Researcher: The target is the PTS system phosphocarrier protein HPr from Clostridia, and the design is a minibinder of 67 residues.

Target sequence: MISYKYIVSDKQGLHATNAMSLSRAAAEYESRITLTGTKGTADCKNVLALMSLGAGQGESLELTVEGPDESQASGFLKGLMRTIL

Starting binder sequence: SNNAEYAKIFSKFGLSETMAKIVLLVVKQGSRPDADEVIDAVGAEVKDPKKRAELKALLRKKLDEAQ

The two are predicted to dock like this:
Amino acid sequence: MISYKYIVSDKQGLHATNAMSLSRAAAEYESRITLTGTKGTADCKNVLALMSLGAGQGESLELTVEGPDESQASGFLKGLMRTIL
Amino acid sequence: SNNAEYAKIFSKFGLSETMAKIVLLVVKQGSRPDADEVIDAVGAEVKDPKKRAELKALLRKKLDEAQ
Repeated sequence: MISYKYIVSDKQGLHATNAMSLSRAAAEYESRITLTGTKGTADCKNVLALMSLGAGQGESLELTVEGPDESQASGFLKGLMRTIL
Repeated sequence: SNNAEYAKIFSKFGLSETMAKIVLLVVKQGSRPDADEVIDAVGAEVKDPKKRAELKALLRKKLDEAQ
């Protein structure tokens, strides 16, 4: 299991465009992938769950990845989050 | 379309069109360390070492062009 904390820098926070990119990337991996914010935990492969987190700029999100490809998935998602979130 | 071009280029390495688009998004918009991390992560999914080296070289070339 690998976890990573990231503070949202996007002025619009976690919204439809970046949530879709995040969920599509997460869906390429077998691992269980979740994002945890102040309102709860979302399956990172579910765009509606991600948007329901309502994460705003400055909110700390914790990415959790557990599974057979957790190293590859966490590396990719870390770079993606730092780019689009 | 750009999607068809990306699918054609990266299909030889086993990348889906979806993953290829996301990788190139990071290569074009991300910092070099973030792009390098993504390139290494996606390269690790390619089992053939020759194809892995070719893919990473192609992506680093695209990264250099974006800078």

How does this binder sit on HPr?

Modeller: It has no reliable placement, so its contacts cannot be assigned. All the structures and binding outcomes discussed here come from computational prediction, and none is measured.

Researcher: Each mutant is compared with the parent, meaning the best design so far. What does p.Thr18Arg do in the binder's second helix?

Modeller: Thr18 has no assignable partner, and replacing it is computed to be unfavorable. The long, positive arginine leaves the binder without a settled position, so contacts offer no explanation.

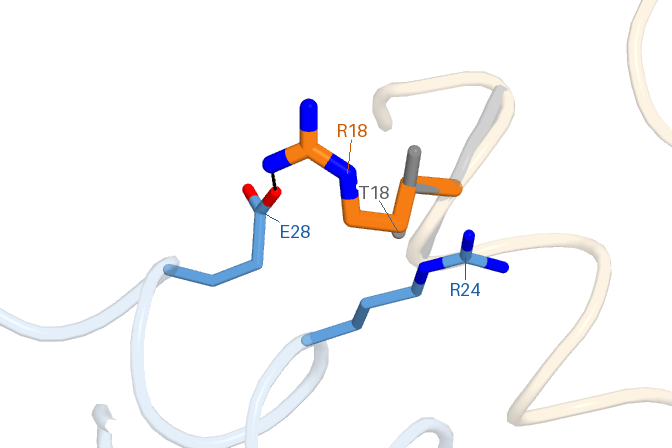
The p.Thr18Arg site, with the old side chain in gray, the new one in orange, and target residues Arg24 and Glu28 in blue. Here and below, any dashes link polar atoms that lie close in one sampled model; only those that persist from model to model count as bonds in the text.

Researcher: And p.Val26Ile, further along that helix?

Modeller: What Val26 touches is also uncertain. The mutation is expected to reduce affinity. Isoleucine adds a carbon to an already branched, hydrophobic side chain, and the placement remains unresolved.

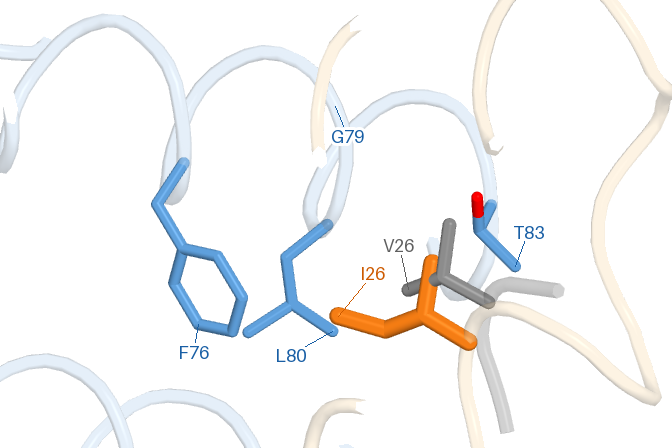
Binder mutation p.Val26Ile with target residues Phe76, Gly79, Leu80 and Thr83.

Researcher: What about p.Val23Gly in the same helix?

Modeller: Val23 has no dependable contacts in this parent, and the change is computed to be unfavorable. The mutant docks no more convincingly. Glycine removes hydrophobic surface and tends to loosen helices, either of which might contribute.

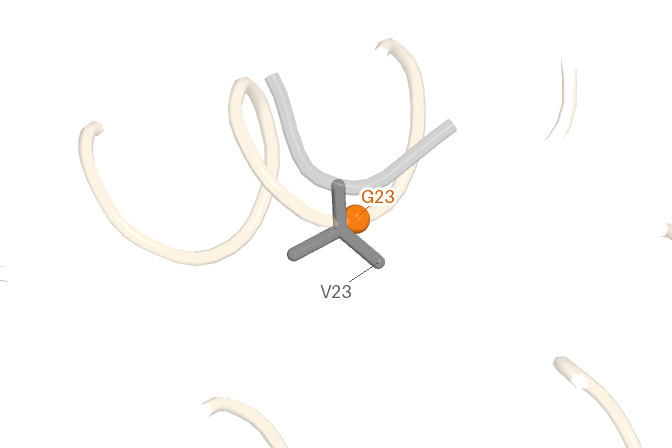
The p.Val23Gly site, with the old binder superimposed on the new pose and no target residue near enough to draw.

Researcher: In the binder's third helix, how does p.Val38Asn fare?

Modeller: Val38 cannot be paired with any target residue here. Affinity is expected to fall. A polar amide replaces a small hydrophobic group, but with the binding arrangement still uncertain, the cause stays open.

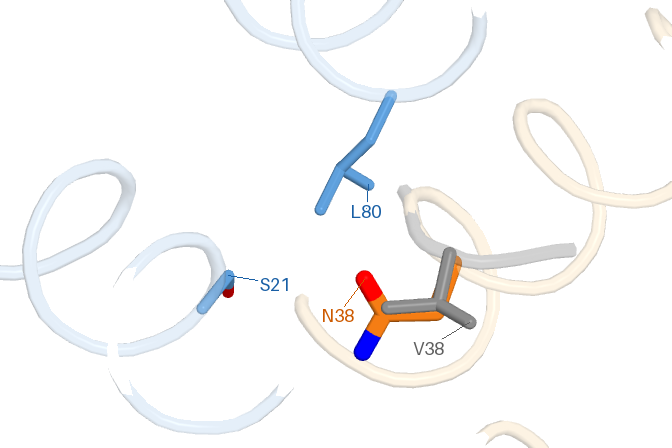
The p.Val38Asn site with target Ser21 and Leu80, the old binder overlaid on the new pose.

Researcher: And p.Val38Ile at that position?

Modeller: Starting from the same unplaced valine, this too is computed to be unfavorable, and no clear pose emerges. Since isoleucine is also hydrophobic, size or shape may matter here as well as polarity.

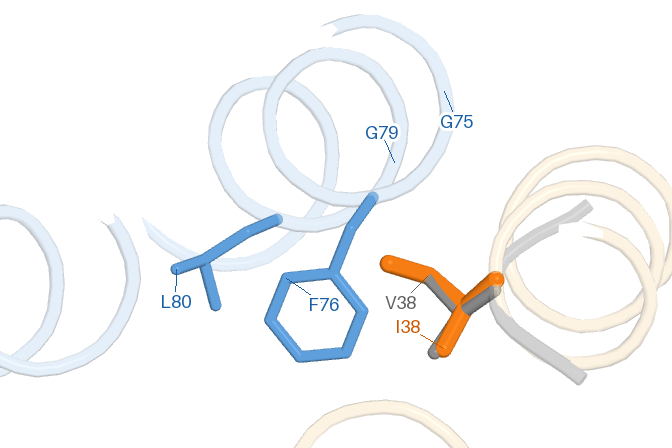
Binder mutation p.Val38Ile with target Gly75, Phe76, Gly79 and Leu80.

Researcher: Back in the second helix, what happens with p.Val23Asn?

Modeller: Val23 still has no defined partner, and the mutation is expected to reduce affinity. The complex stays ill defined. Asparagine, like glycine, is less hydrophobic than valine and a poor helix former, which could account for both results.

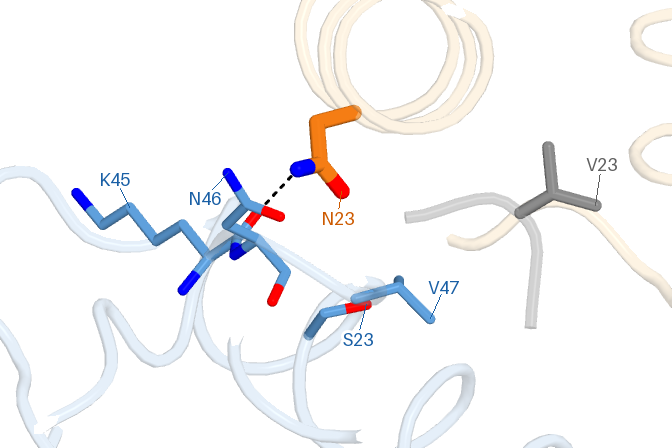
The p.Val23Asn site with target Ser23, Lys45, Asn46 and Val47, the old binder superimposed on the new pose.

Researcher: What does p.Lys21Glu do, also in the second helix?

Modeller: The parent is still the starting design, so the contacts of Lys21 are unknown. This charge reversal is computed to be strongly favorable. The binder now takes a defined position, with Glu21 forming a salt bridge to target Arg24. A plausible reading is that lysine repels that arginine whereas glutamate attracts it. This mutant becomes the parent.

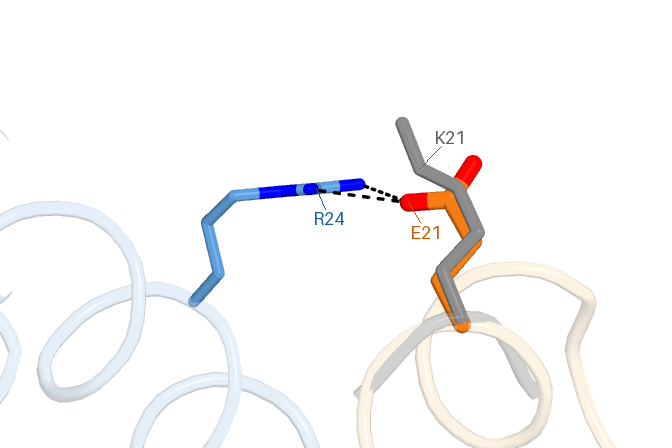
Binder mutation p.Lys21Glu with target Arg24.

Researcher: How about p.Glu45Lys in the third helix?

Modeller: Binder Glu45 only grazes target Tyr29 and Gln72. The swap is expected to enhance affinity greatly. Lys45 hydrogen bonds to the backbone of target Glu28 and rests against target Tyr29. Lysine probably suits this spot because its amine can donate to a backbone carbonyl, which a charged glutamate cannot, while its carbon chain lies against the tyrosine. The mutation is carried forward.

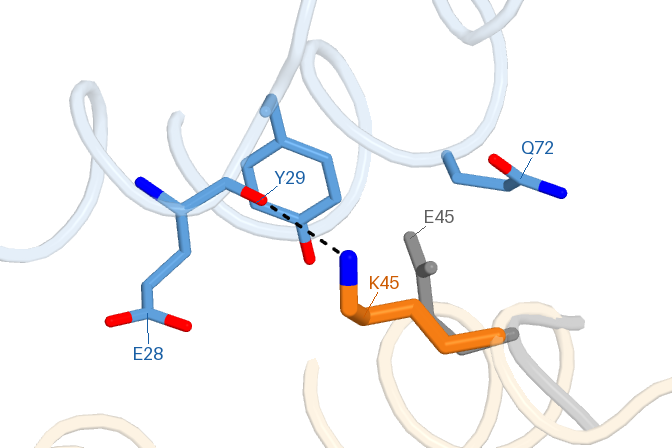
Binder mutation p.Glu45Lys with target Glu28, Tyr29 and Gln72.

Researcher: What comes of p.Met19Leu + p.Gln29Tyr + p.Ala44Glu?

Modeller: In the binder's second helix, Met19 lies against target Glu28, Tyr29 and Phe76, and Gln29 brushes target Thr83. In the third, Ala44 meets target Gln72. Together the mutations are computed to be favorable, and all three join the parent.

Leu19 keeps target Glu28 and Phe76 but leaves target Tyr29, while binder Tyr29 and Glu44 touch what their predecessors do. Elsewhere, binder Ala41 gains contact with target Gln72, and binder Lys45 settles against target Glu28. Binder Ile22 loses target Arg24, and binder Glu37 loses its salt bridge to target Arg82. The third helix may be seated better overall, but no single mutation can take the credit.

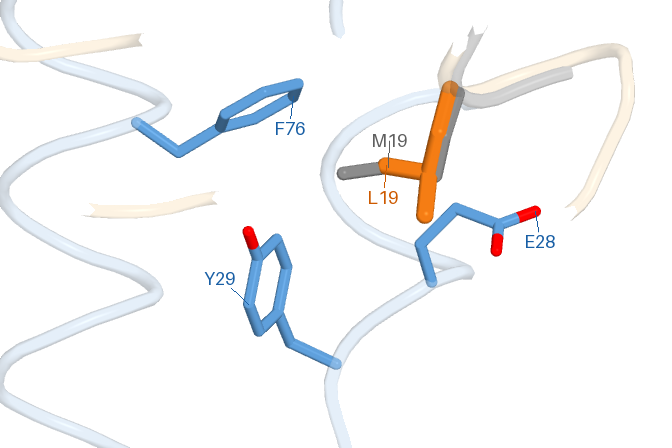
Binder mutation p.Met19Leu with target Glu28, Tyr29 and Phe76.

Researcher: And p.Asp34Glu, in the third helix?

Modeller: Asp34 leans on target Arg82 and forms a salt bridge with it. Lengthening it is expected to reduce affinity. Glu34 keeps both interactions and also reaches target Gly79, so the contacts do not explain the loss. Perhaps the more flexible side chain costs more to hold in place for the same charge pairing.

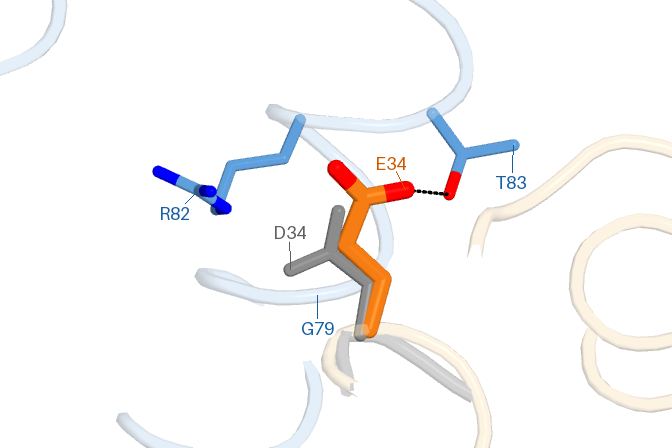
Binder mutation p.Asp34Glu with target Gly79, Arg82 and Thr83.

Researcher: What about that mutation in the combination p.Leu19Met + p.Asp34Glu + p.Glu44Ala?

Modeller: In the parent, Leu19 contacts target Glu28 and Phe76, Asp34 pairs with target Arg82, and Glu44 meets target Gln72. The combination is computed to be strongly unfavorable. The new residues retain those partners, and Glu34 again adds target Gly79. However, binder Leu25 comes away from target Ile84, and binder Lys45 loses its packing against target Glu28. The drop is larger than with p.Asp34Glu alone, suggesting that Leu19, Glu44 or both are useful.

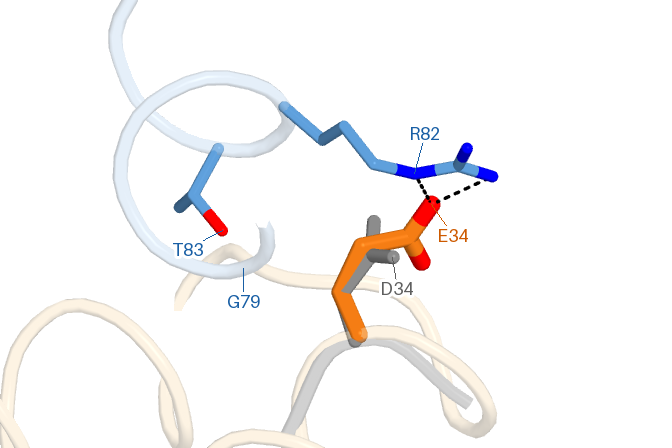
The p.Asp34Glu site in the combined mutant, with target Gly79, Arg82 and Thr83.

Researcher: How does p.Tyr29Leu + p.Val38Gln + p.Lys45Arg compare with the parent?

Modeller: Binder Tyr29 skims target Thr83, and Val38 sits against target Phe76 and Gly79. Binder Lys45 contacts target Glu28 and Tyr29 and makes its backbone hydrogen bond. A large reduction in affinity is expected, and the binder no longer has a trustworthy placement. Putting a longer, polar glutamine into the valine's nonpolar site is one possible cause, though the three effects cannot be separated.

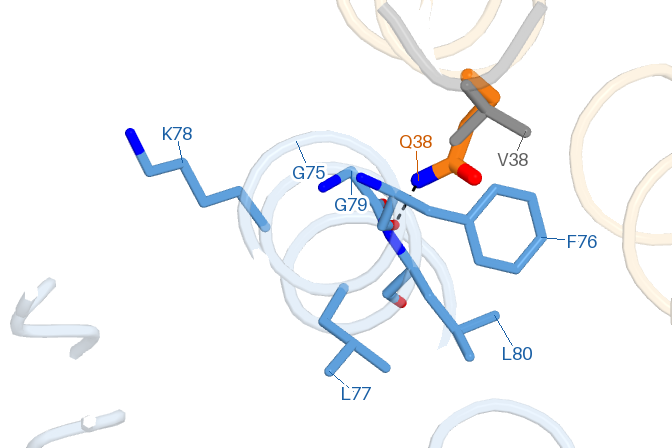
Binder mutation p.Val38Gln with the target stretch from Gly75 to Leu80.

Researcher: What does p.Thr18Ser + p.Val23Thr + p.Leu25Met do along the second helix?

Modeller: Thr18 rests on target Arg24 and Glu28, Val23 on target Phe76, and Leu25 on target Ile84. This set is computed to be unfavorable. Ser18 trades that packing for a hydrogen bond to target Arg24, Thr23 hardly reaches target Phe76, and Met25 stays on target Ile84. Binder Ile22 regains target Arg24. Lost packing may outweigh the gains, which would agree with the other replacements of Val23, but this mutant does not isolate that position.

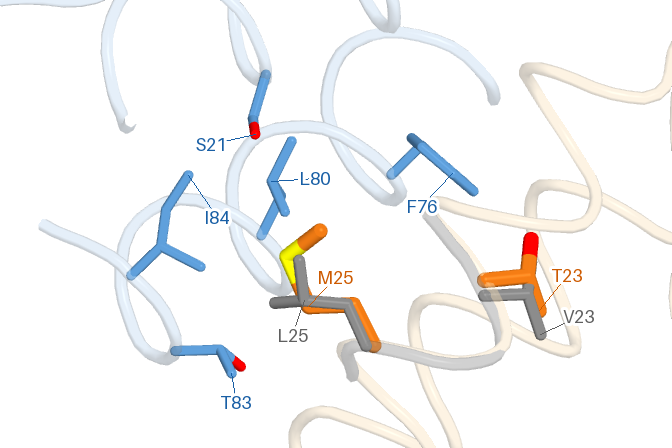
Binder mutations p.Leu25Met + p.Val23Thr with target Ser21, Phe76, Leu80, Thr83 and Ile84.

Researcher: And p.Val38Met on its own?

Modeller: Val38 nestles against target Phe76 and Gly79. Methionine is expected to reduce affinity sharply. It keeps target Phe76 but contacts Leu80 in place of Gly79. Glycine has no side chain, so a neighboring helix can approach closely, and valine seems to fit that shallow space. This inference fits the other variants at position 38, each of which is larger, more polar or both.

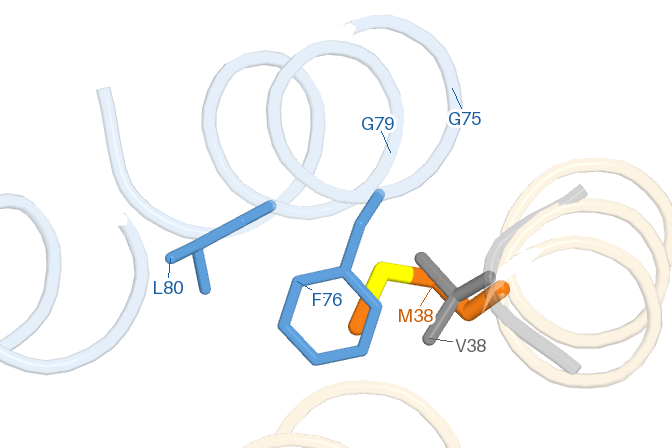
Binder mutation p.Val38Met with target Gly75, Phe76, Gly79 and Leu80.

Researcher: What is the effect of p.Tyr29Phe?

Modeller: Binder Tyr29 makes only glancing contact with target Thr83. Removing its hydroxyl is computed to be roughly neutral, and the parent is retained. Phe29 touches that threonine just as lightly, while binder Glu37 loses a salt bridge to target Lys78. Neither the hydroxyl nor that bridge appears decisive.

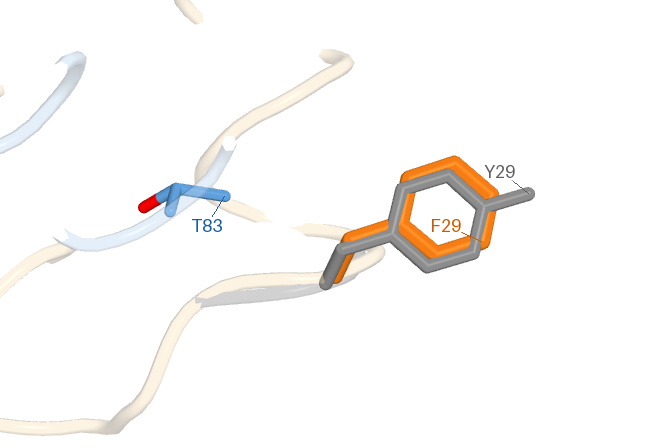
Binder mutation p.Tyr29Phe with target Thr83.

Researcher: How about p.Ser16Arg + p.Asp34Val + p.Glu37Asn?

Modeller: Ser16, in a binder loop, hydrogen bonds to target Glu28. Asp34 pairs with target Arg82, and Glu37 lies along target Gly75 and Lys78, forming a salt bridge with the lysine. The mutant is computed to be highly unfavorable and has no dependable pose. It removes acids that face positive target residues and swaps a small hydrogen bonding group for a bulky one. Any of these changes could be responsible.

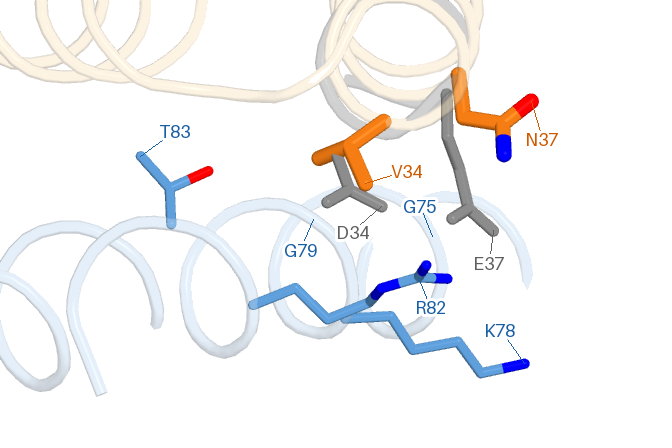
Binder mutations p.Asp34Val + p.Glu37Asn with target Gly75, Lys78, Gly79, Arg82 and Thr83.

Researcher: Which design ranks highest overall?

Modeller: It is the one carrying p.Met19Leu + p.Lys21Glu + p.Gln29Tyr + p.Ala44Glu + p.Glu45Lys. Its interface is predicted with confidence, and its expected affinity is far above that of the start.

Its sequence is: SNNAEYAKIFSKFGLSETLAEIVLLVVKYGSRPDADEVIDAVGEKVKDPKKRAELKALLRKKLDEAQ

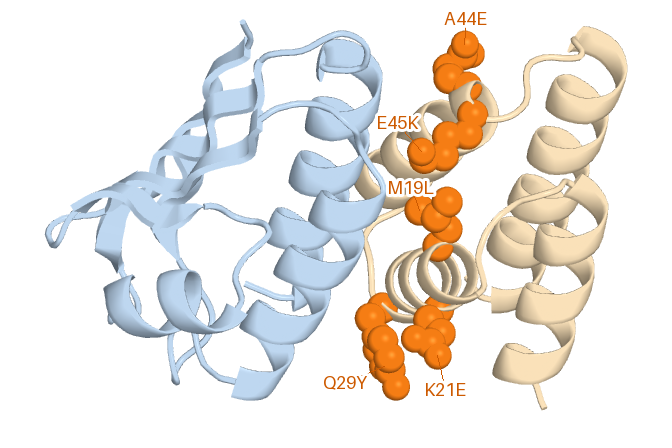
The whole final complex, with the target in pale blue, the binder in pale orange, and side chains that differ from the start as orange spheres.

Researcher: So what does this target want from a binder?

Modeller: The predictions favor two helices presenting a hydrophobic face around target Phe76, built from binder Leu19, Ile22, Val23, Val38, Ala41 and Val42. Binder Val26 and Leu25 extend that face to target Leu80 and Ile84, respectively. Positions 22, 41 and 42 are never varied, so their role rests on modelled contacts alone.

Around this center, the predictions favor matched polar groups: binder Lys45 and Ser16 hydrogen bonding to target Glu28, a short acid at 34 for target Arg82, and, less certainly, an acid at 37 near target Lys78. Glutamate is much preferred to lysine at binder position 21, although its salt bridge to target Arg24 is not among the final design's contacts. Binder position 29 accepts tyrosine or phenylalanine about equally.

The changes to avoid in the binder, on these predictions, are a larger or polar side chain at 38, glycine or a polar residue at 23, a longer acid at 34, and replacing the polar contacts at 16, 34 and 37 together.